Designing a nanobody against excinuclease ABC subunit C

This site asks a binder to cover greasy side chains while accommodating the acidic groups scattered among them. Burying a carboxylate costs it its water, so the binder has to offer hydrogen bonds in return or leave it exposed. The target is excinuclease ABC subunit C from Cytophagales, possibly a single domain of it. All structures here are computed, and every change in binding is a model's judgment of the interface, not a measurement.

Target sequence: MDTFTVYILYSPTIDKFYIGYTSNIEQRLHFHNDSDKNKIWTKRGQPWEVFFTIQGLHKSQALKIEKYIKRMKSKKHIQELPNNPKSVEELKVKFR

Starting nanobody: EVQLVESGGGLVQPGGSLRLSCAASGSISRIYPKAWYRQAPGKGRELVAGIDSSGTTYYADSVKGRFTISRDNAKNTLYLQMNSLRPEDTAVYYCAFLIERRDTGQLVTYWGQGTLVTVSS

In silico complex, binder last:
């Protein structure tokens, strides 16, 4: 069974977050930072740093969590995630 | 309390070679991909080469065939062999390691302080 990760990247260059999910975080992080291959808007924010991850998820669970975080549209809520592990566990249960 | 220390930068003539090293030390639980970036004056920091935990390597188009990334996992050390250097390779070179924290399982990007490479006549 493939394990999925919801990941949040931060760009100090443009001061923005990017939220996604993947089964291969190493390959995905490389894509965002590859100036030759990356053709989406995240190219302008290179380099991207990993800010936060939620690992060990099923695909549908990861998709739902990723959509939930995106819909919050709140930089403040994203910034607080590392300090609120109980909230993260609640999301994993909610979308299991 | 992870530290990354780069070395090997310097002044070199066009066509020359340099070998950069980046050693990681401190409380390291697990290391994921490692990469070299560079930042030329007035430009953003760009990815030059990377190597993932499986040993798969990646190179920017501008350095393919001239630069080789390698690692020594026993020493937590990353290398960049730079051959056929050109003036446009002039930049501060930074290593970056993606490291998993044991206490949270969080992945964190760590950067070195940078080493200057100058390619000029």
């Amino acid at each position: 069974m493939d394990t999925f990760t919801v990941y949040i990247l931060y760009s100090p260059t443009i001061d923005k977050f990017y939220i996604g999910y993947t089964s291969n975080i190493e390959q995905r992080l490389h894509f965002h930072n590859d100036s030759d291959k990356n053709k989406i808007w995240t190219k302008r924010g290179q380099p991207w740093e990993v800010f936060f991850t939620i690992q060990g998820l099923h695909k549908s669970q990861a998709l739902k969590i990723e959509k939930y975080i995106k819909r919050m549209k709140s930089k403040k809520h994203i910034q607080e995630l590392p300090n609120n592990p109980k909230s993260v566990e609640e999301l994993k249960v909610k979308f299991r | 309390e992870v530290q990354l220390v780069e070395s090997g930068g310097g002044l070199v003539q066009p066509g020359g070679s340099l070998r950069l090293s980046c050693a990681a030390s401190g409380s390291i639980s697990r290391i994921y991909p490692k990469a070299w970036y560079r930042q030329a004056p007035g430009k953003g920091r760009e990815l030059v080469a990377g190597i993932d935990s499986s040993g798969t390597t990646y190179y920017a188009d501008s350095v393919k065939g001239r630069f080789t990334i390698s690692r020594d996992n026993a020493k937590n050390t990353l290398y960049l062999q730079m051959n056929s250097l050109r003036p446009e390779d002039t930049a501060v070179y930074y290593c970056a390691f993606l490291i998993e924290r044991r206490d949270t399982g969080q992945l964190v990007t760590y950067w070195g302080q940078g080493t200057l490479v100058t390619v000029s006549s």

Numbering runs sequentially along each chain, with no antibody scheme. The nanobody's CDR1 and CDR2 meet a target helix carrying E26 and H30, while CDR3 lies along the target's strand residues from E49 to Q55. The framework reaches the target's N33, D36, P47 and E49. Replacements are always in the nanobody, and each variant is compared with the reference, the best design so far, initially the starting sequence.

The first variant combines Y32K, L98T and E100D, and predicted affinity decreases sharply. In the reference, Y32 rests against the target's E26, L98 covers the target's V50, and E100 has no steady partner. The variant cannot be placed with confidence. Losing both an aromatic ring and a leucine may remove too much nonpolar surface, though the effects cannot be separated.

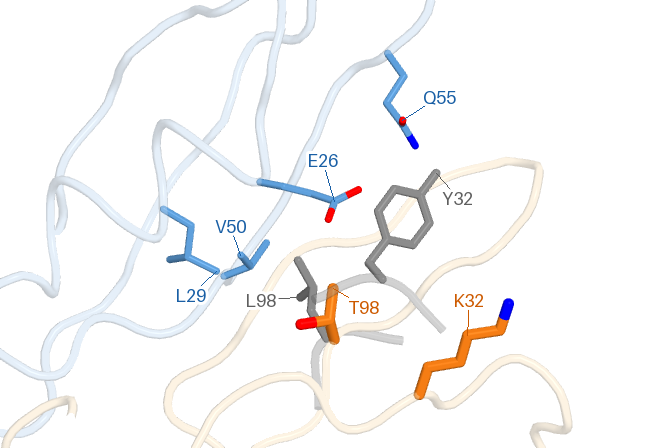
L98T and Y32K on the reference pose, with old side chains gray, new ones orange, and target residues E26, L29, V50 and Q55 blue. Here and below, any dashes link polar atoms that lie close in one sampled model; some don't hold up in repeat predictions, and the text doesn't count them.

With D52L alone, predicted binding is essentially unchanged, and the reference stays. The nanobody's D52 sits close to the like charge of the target's E26, and leucine packs against that glutamate instead. Relief from repulsion may be offset by putting a hydrocarbon beside a carboxylate, or the repulsion may simply matter little.

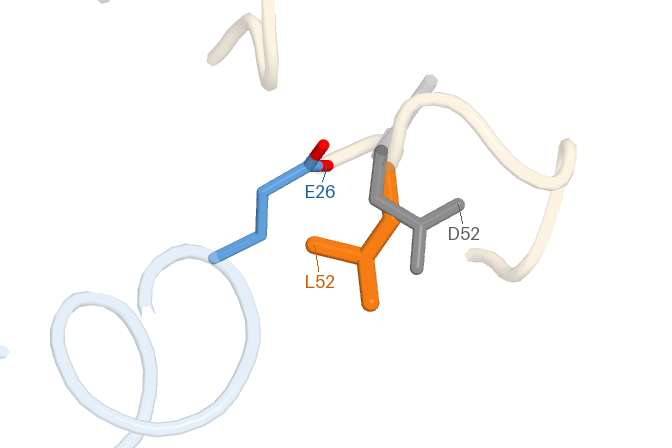
D52L beside the target's E26.

S53E with E100P is predicted to destabilize the complex severely. The nanobody's S53 hydrogen-bonds to the target's E26 through both backbone and side chain, and the variant has no reliable pose. Glutamate would exchange a hydroxyl donor for a repelling charge, while proline could separately distort CDR3.

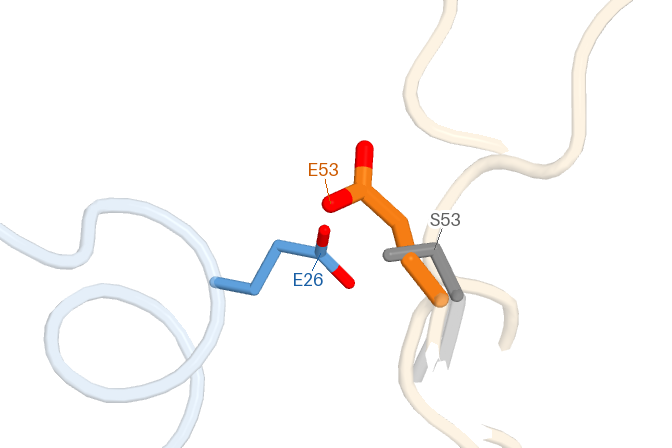
S53E on the reference pose, with the target's E26.

Predicted binding is also much weaker for Y32N with D52E. Both positions face the target's E26. Asparagine offers far less packing surface than tyrosine, and glutamate extends the reach of a negative charge. Either could matter, but the model settles on no arrangement that would show which.

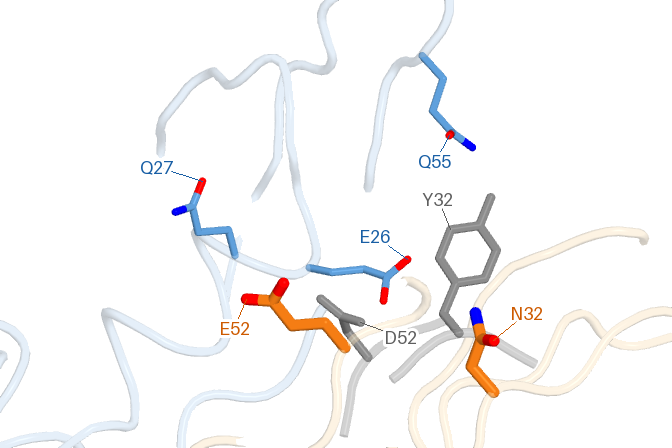
D52E and Y32N on the reference pose, near target residues E26, Q27 and Q55.

For Y32M, D52T and Y58R together, predicted affinity decreases. The complex keeps a defined pose, with M32 and T52 against the target's E26 and R58 taking over the tyrosine's contact with the target's H30. Flexible chains may fill these places less well than flat rings, so keeping a contact need not preserve its quality.

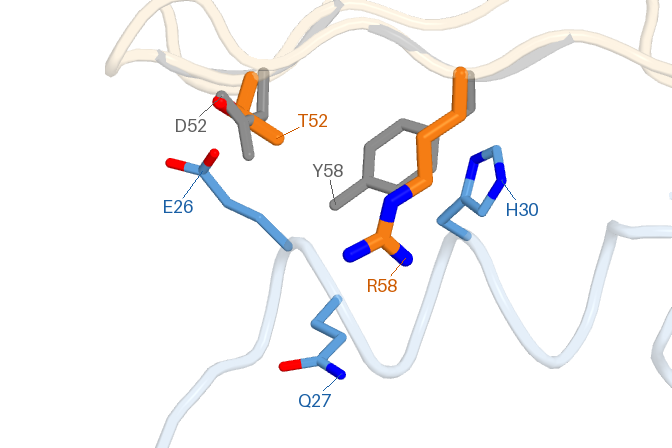
Y58R and D52T with target residues E26, Q27 and H30.

Combining S53R, E100L and L107I makes predicted binding far weaker. The reference has S53 bonded to the target's E26 and L107 against the target's T53, whereas the variant's placement is uncertain. Arginine complements glutamate in charge but may be too long for a serine's place. The two CDR3 replacements could equally be responsible.

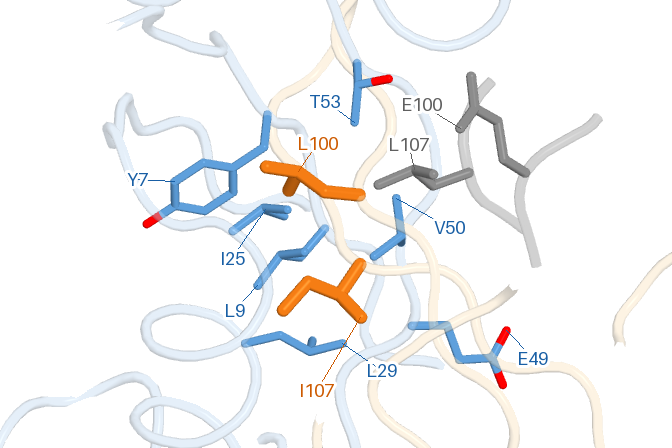
L107I and E100L on the reference pose, with target residues including I25, V50 and T53.

P33Y and L107V bring a large decrease in predicted affinity. The nanobody's compact P33 originally touches the target's E26, and no dependable pose remains after the change. Tyrosine may crowd the helix, while valine shortens the side chain that reaches the target's T53.

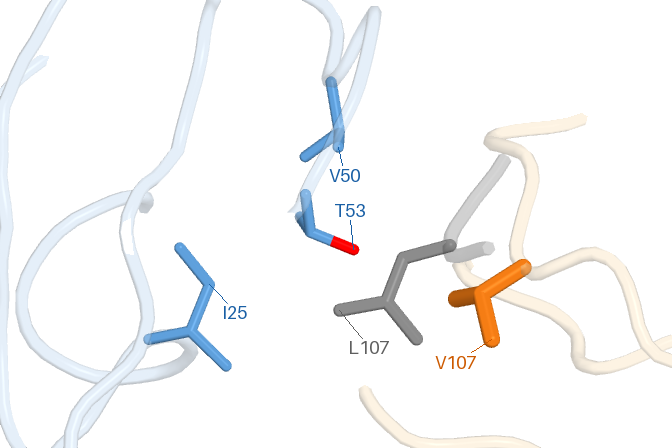
L107V on the reference pose, near the target's I25, V50 and T53.

A variant carrying Y58R, L98I and L107W is predicted to destabilize the complex greatly. The original residues pack against the target's H30, V50 and T53, respectively, and their successors cannot be confidently located. Both CDR3 positions stay hydrophobic, so any harm there probably comes from shape: isoleucine branches nearer the backbone, and tryptophan needs much more room.

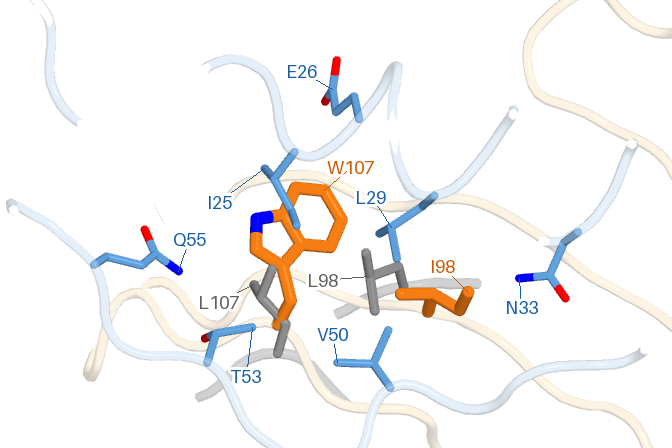
L107W and L98I with target residues including I25, L29, V50 and T53.

G105E by itself makes predicted binding much weaker. The backbone of G105 hydrogen-bonds to the target's Q55, and with glutamate there the model finds no convincing complex. Glycine allows backbone angles that other residues adopt poorly, so CDR3 may need it to turn, although the added charge could also contribute.

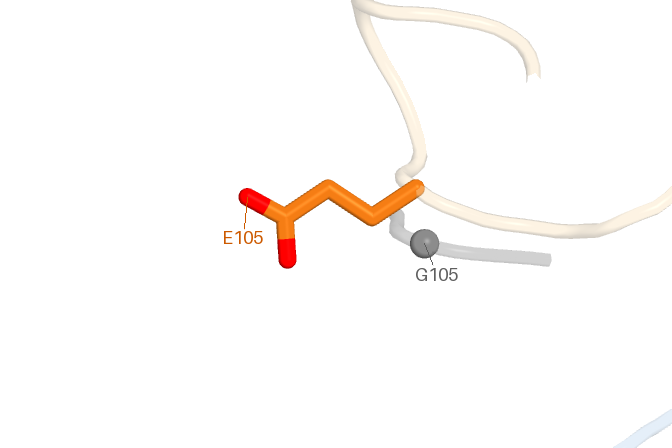
G105E on the reference pose, with no target residue close enough to be drawn.

Pairing E100D with T109V decreases predicted affinity steeply. E100 has no lasting contact, but T109 lies against the target's E49 and hydrogen-bonds to the backbone of the target's V50. The variant lacks a trustworthy pose. Valine keeps threonine's shape without its hydroxyl, which suggests a lost polar contact, though E100D could affect the loop as well.

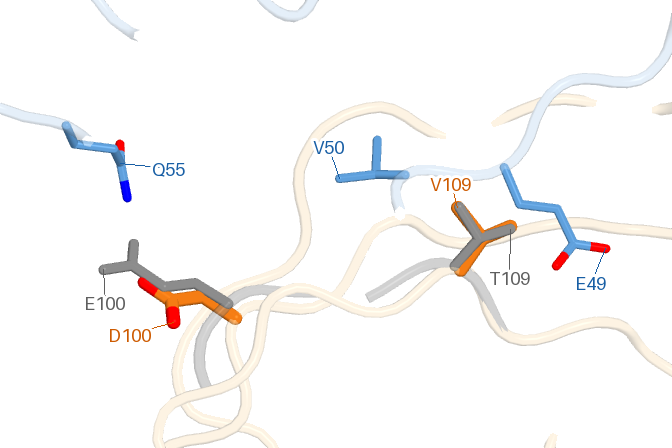
T109V and E100D on the reference pose, with the target's E49, V50 and Q55.

With Y58E and L107I, predicted binding is far weaker. Their predecessors touch the target's H30 and T53, and the new contacts are unresolved. Glutamate removes a ring and adds negative charge near the target's D34 and D36, a plausible liability, but the isoleucine cannot be cleared.

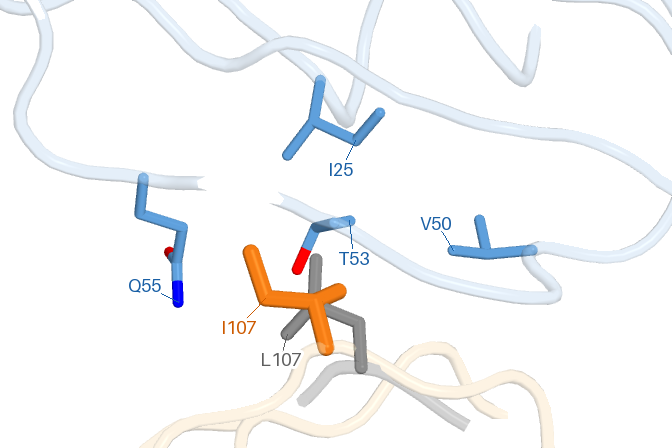
L107I with the target's I25, V50, T53 and Q55.

S54K together with Y59R increases predicted affinity, and this variant becomes the reference. Neither position holds a steady target contact before or after. The difference appears at the nanobody's Y58, which now packs against the target's D34 and hydrogen-bonds to it and to D36. The replacements may reposition CDR2 or suit the acidic surface through their positive charge, and neither can be credited alone.

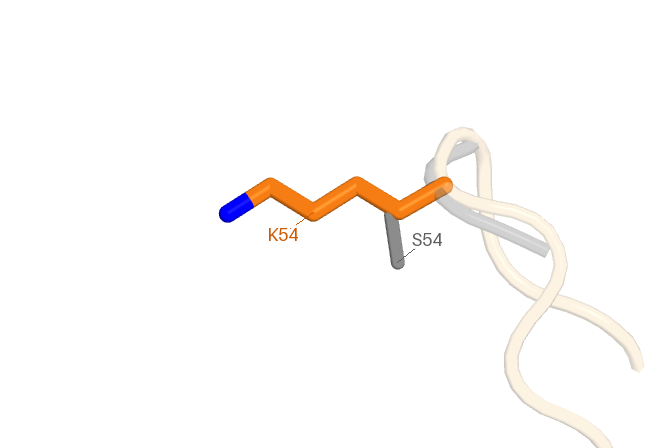
S54K, with no target residue near enough to be shown.

P33T, added alone, is predicted to stabilize the complex and is carried forward. Threonine keeps proline's packing against the target's E26 and gains a hydrogen bond to it from the nanobody backbone. Proline has no amide hydrogen to donate, so the likely benefit is a freed backbone NH with a side chain still small enough to fit.

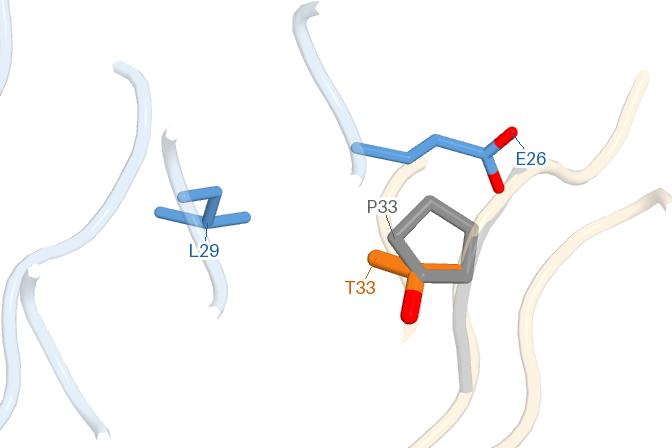
P33T beside the target's E26 and L29.

On this new reference, Y32W with D52K decreases predicted affinity sharply. Both positions still pack against the target's E26, and tryptophan also reaches the target's I25. Extra contact and an opposite charge look attractive, so the contacts do not explain the loss. The larger side chains may disturb the fit around the glutamate.

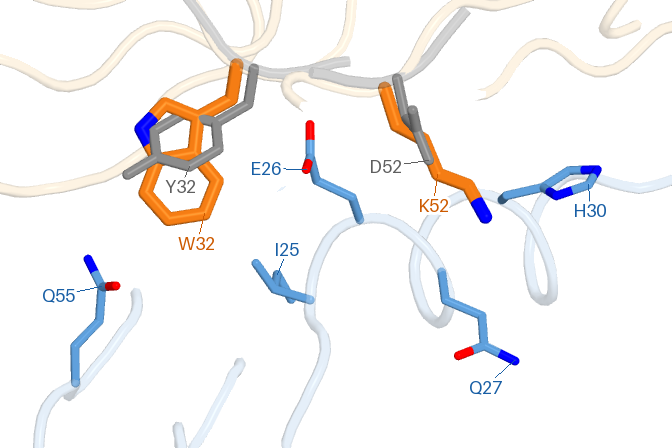
Y32W and D52K with target residues including I25, E26 and H30.

Y32N, G105Y and L107I together give much weaker predicted binding, with no well-defined pose. In the reference, Y32 meets the target's E26, G105 only grazes the target's Q55, and L107 packs on the target's T53 and Q55. Another loss involving G105 fits a role in loop shape, but both companion replacements have also appeared in weaker variants.

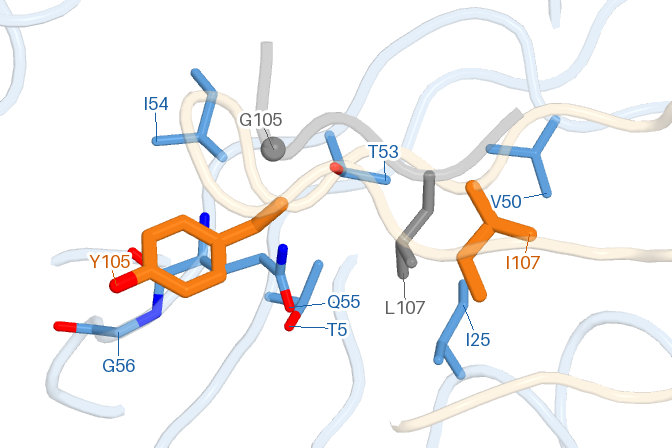
L107I and G105Y on the reference pose, near target residues including I25, T53 and Q55.

Introducing T33A and S53I is predicted to destabilize the complex heavily. The nanobody's T33 and S53 both hydrogen-bond to the target's E26, and the variant cannot be docked reliably. The backbone NH groups remain available in principle, so the loss may come from the missing hydroxyls, alanine's reduced packing or isoleucine's bulk.

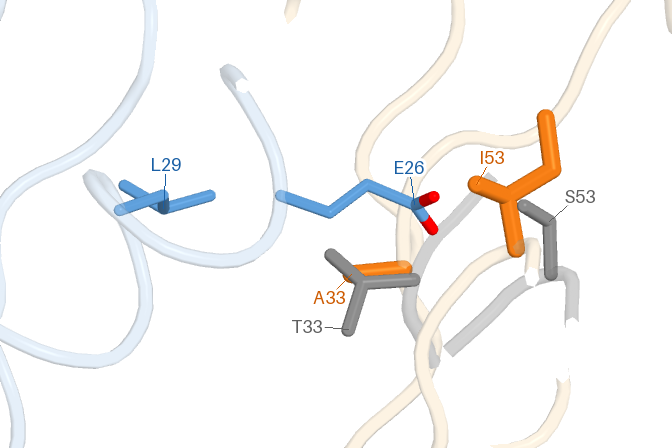
T33A and S53I on the reference pose, with the target's E26 and L29.

Predicted affinity falls a long way with Y32D, T33I and Y58D. The nanobody's Y32 and T33 had contacted the target's E26, and Y58 the target's H30, D34 and D36. No confident arrangement survives. Putting aspartates in place of both tyrosines probably adds repulsion at each acidic patch, which leaves the effect of isoleucine unknown.

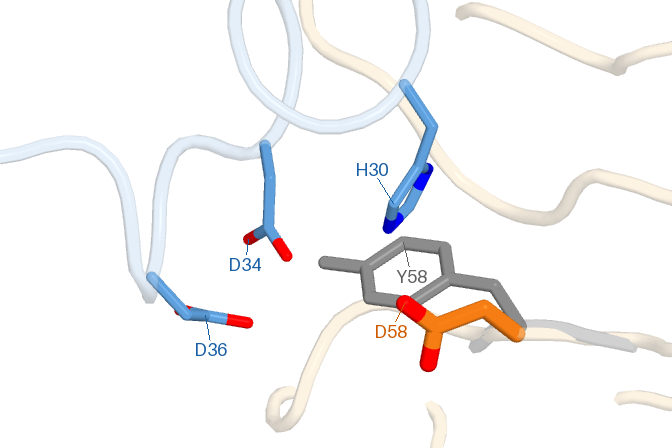
Y58D on the reference pose, beside the target's H30, D34 and D36.

Y32I alone makes predicted binding far weaker. Isoleucine still touches the target's E26, but the nanobody's T33 and S53 lose their backbone hydrogen bonds to it. L107 also shifts, leaving the target's Q55 and touching its I25. Tyrosine therefore seems to hold its neighbors in position, in a way that hydrophobicity alone does not reproduce.

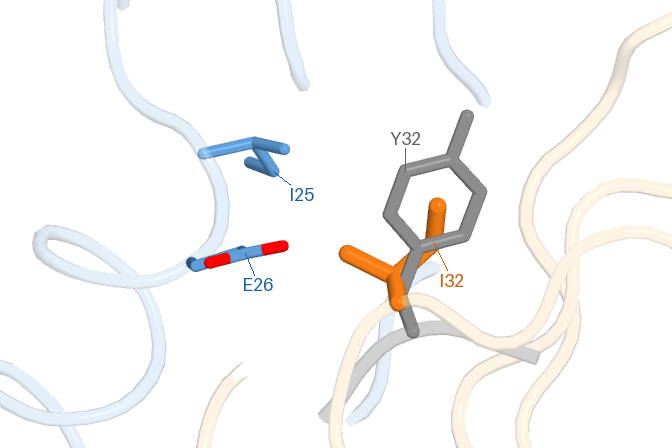
Y32I with the target's I25 and E26.

With K34M, L107M and V108G, predicted binding is stronger, and all three are kept. The nanobody's position 34 has no steady contact either way, and position 108 just brushes the target's V50. M107 retains the target's T53 and trades its Q55 for the nonpolar I25. Elsewhere, the nanobody's W111 gains packing on the target's E49, while Q106 loses its hydrogen bonding to the target's T53. Flexible methionine may settle better between helix and strand, but the gain belongs to the combination, particularly as an I25 contact also appears in weaker variants.

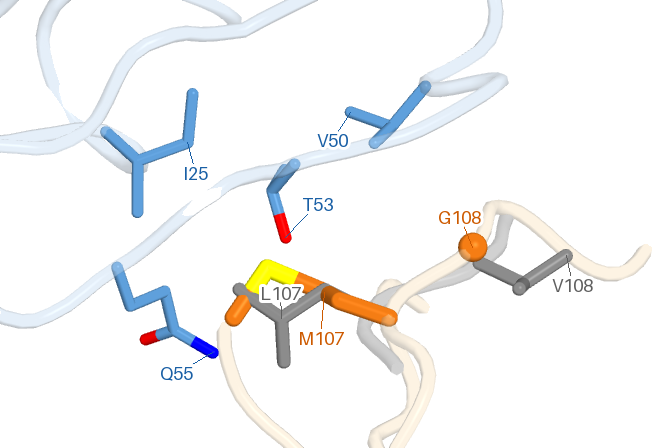
L107M and V108G with the target's I25, V50, T53 and Q55.

This variant is the best design overall, carrying P33T, K34M, S54K, Y59R, L107M and V108G. Its modelled interface is confident, and predicted binding is much stronger than at the start.

Final nanobody: EVQLVESGGGLVQPGGSLRLSCAASGSISRIYTMAWYRQAPGKGRELVAGIDSKGTTYRADSVKGRFTISRDNAKNTLYLQMNSLRPEDTAVYYCAFLIERRDTGQMGTYWGQGTLVTVSS

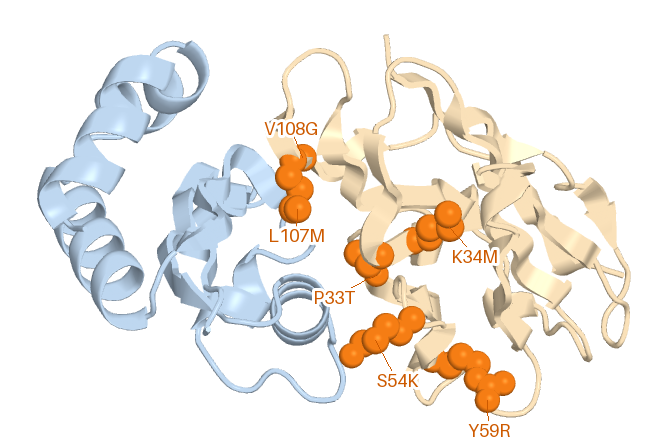
The whole final complex, target pale blue and nanobody pale orange, with side chains that differ from the start as orange spheres.

The predictions favor a binder that surrounds the target's E26 with well-placed hydrogen-bond donors. In the nanobody, that means tyrosine at 32 for support, threonine at 33 with its free backbone NH, and serine at 53. Position 52 accepts leucine as readily as aspartate, and variants that bring lysine or arginine directly to this glutamate show no benefit, though all carry other replacements. Y58 is best left against the target's H30. Its bonds to the target's D34 and D36 are absent from the final model, so they look less dependable than that packing. The basic pair K54 and R59 is favored without direct contact.

Along the target's strand, the favored nanobody has L98 on V50, Q106 on F52, and M107 across I25 and T53, accompanied by M34 and G108. T109 hydrogen-bonds to the backbone of the target's V50, and G105 probably preserves the loop's shape. The framework residues Y37, R45, L47, D61 and W111 complete the interface around the target's N33, D36, P47 and E49, but their alternatives are untested. The clearest things to avoid are isoleucine at nanobody position 32 and glutamate at 105. Evidence from combined replacements also argues against new acids facing the target's carboxylates, bulk at 53, and the loss of the hydroxyl at 109.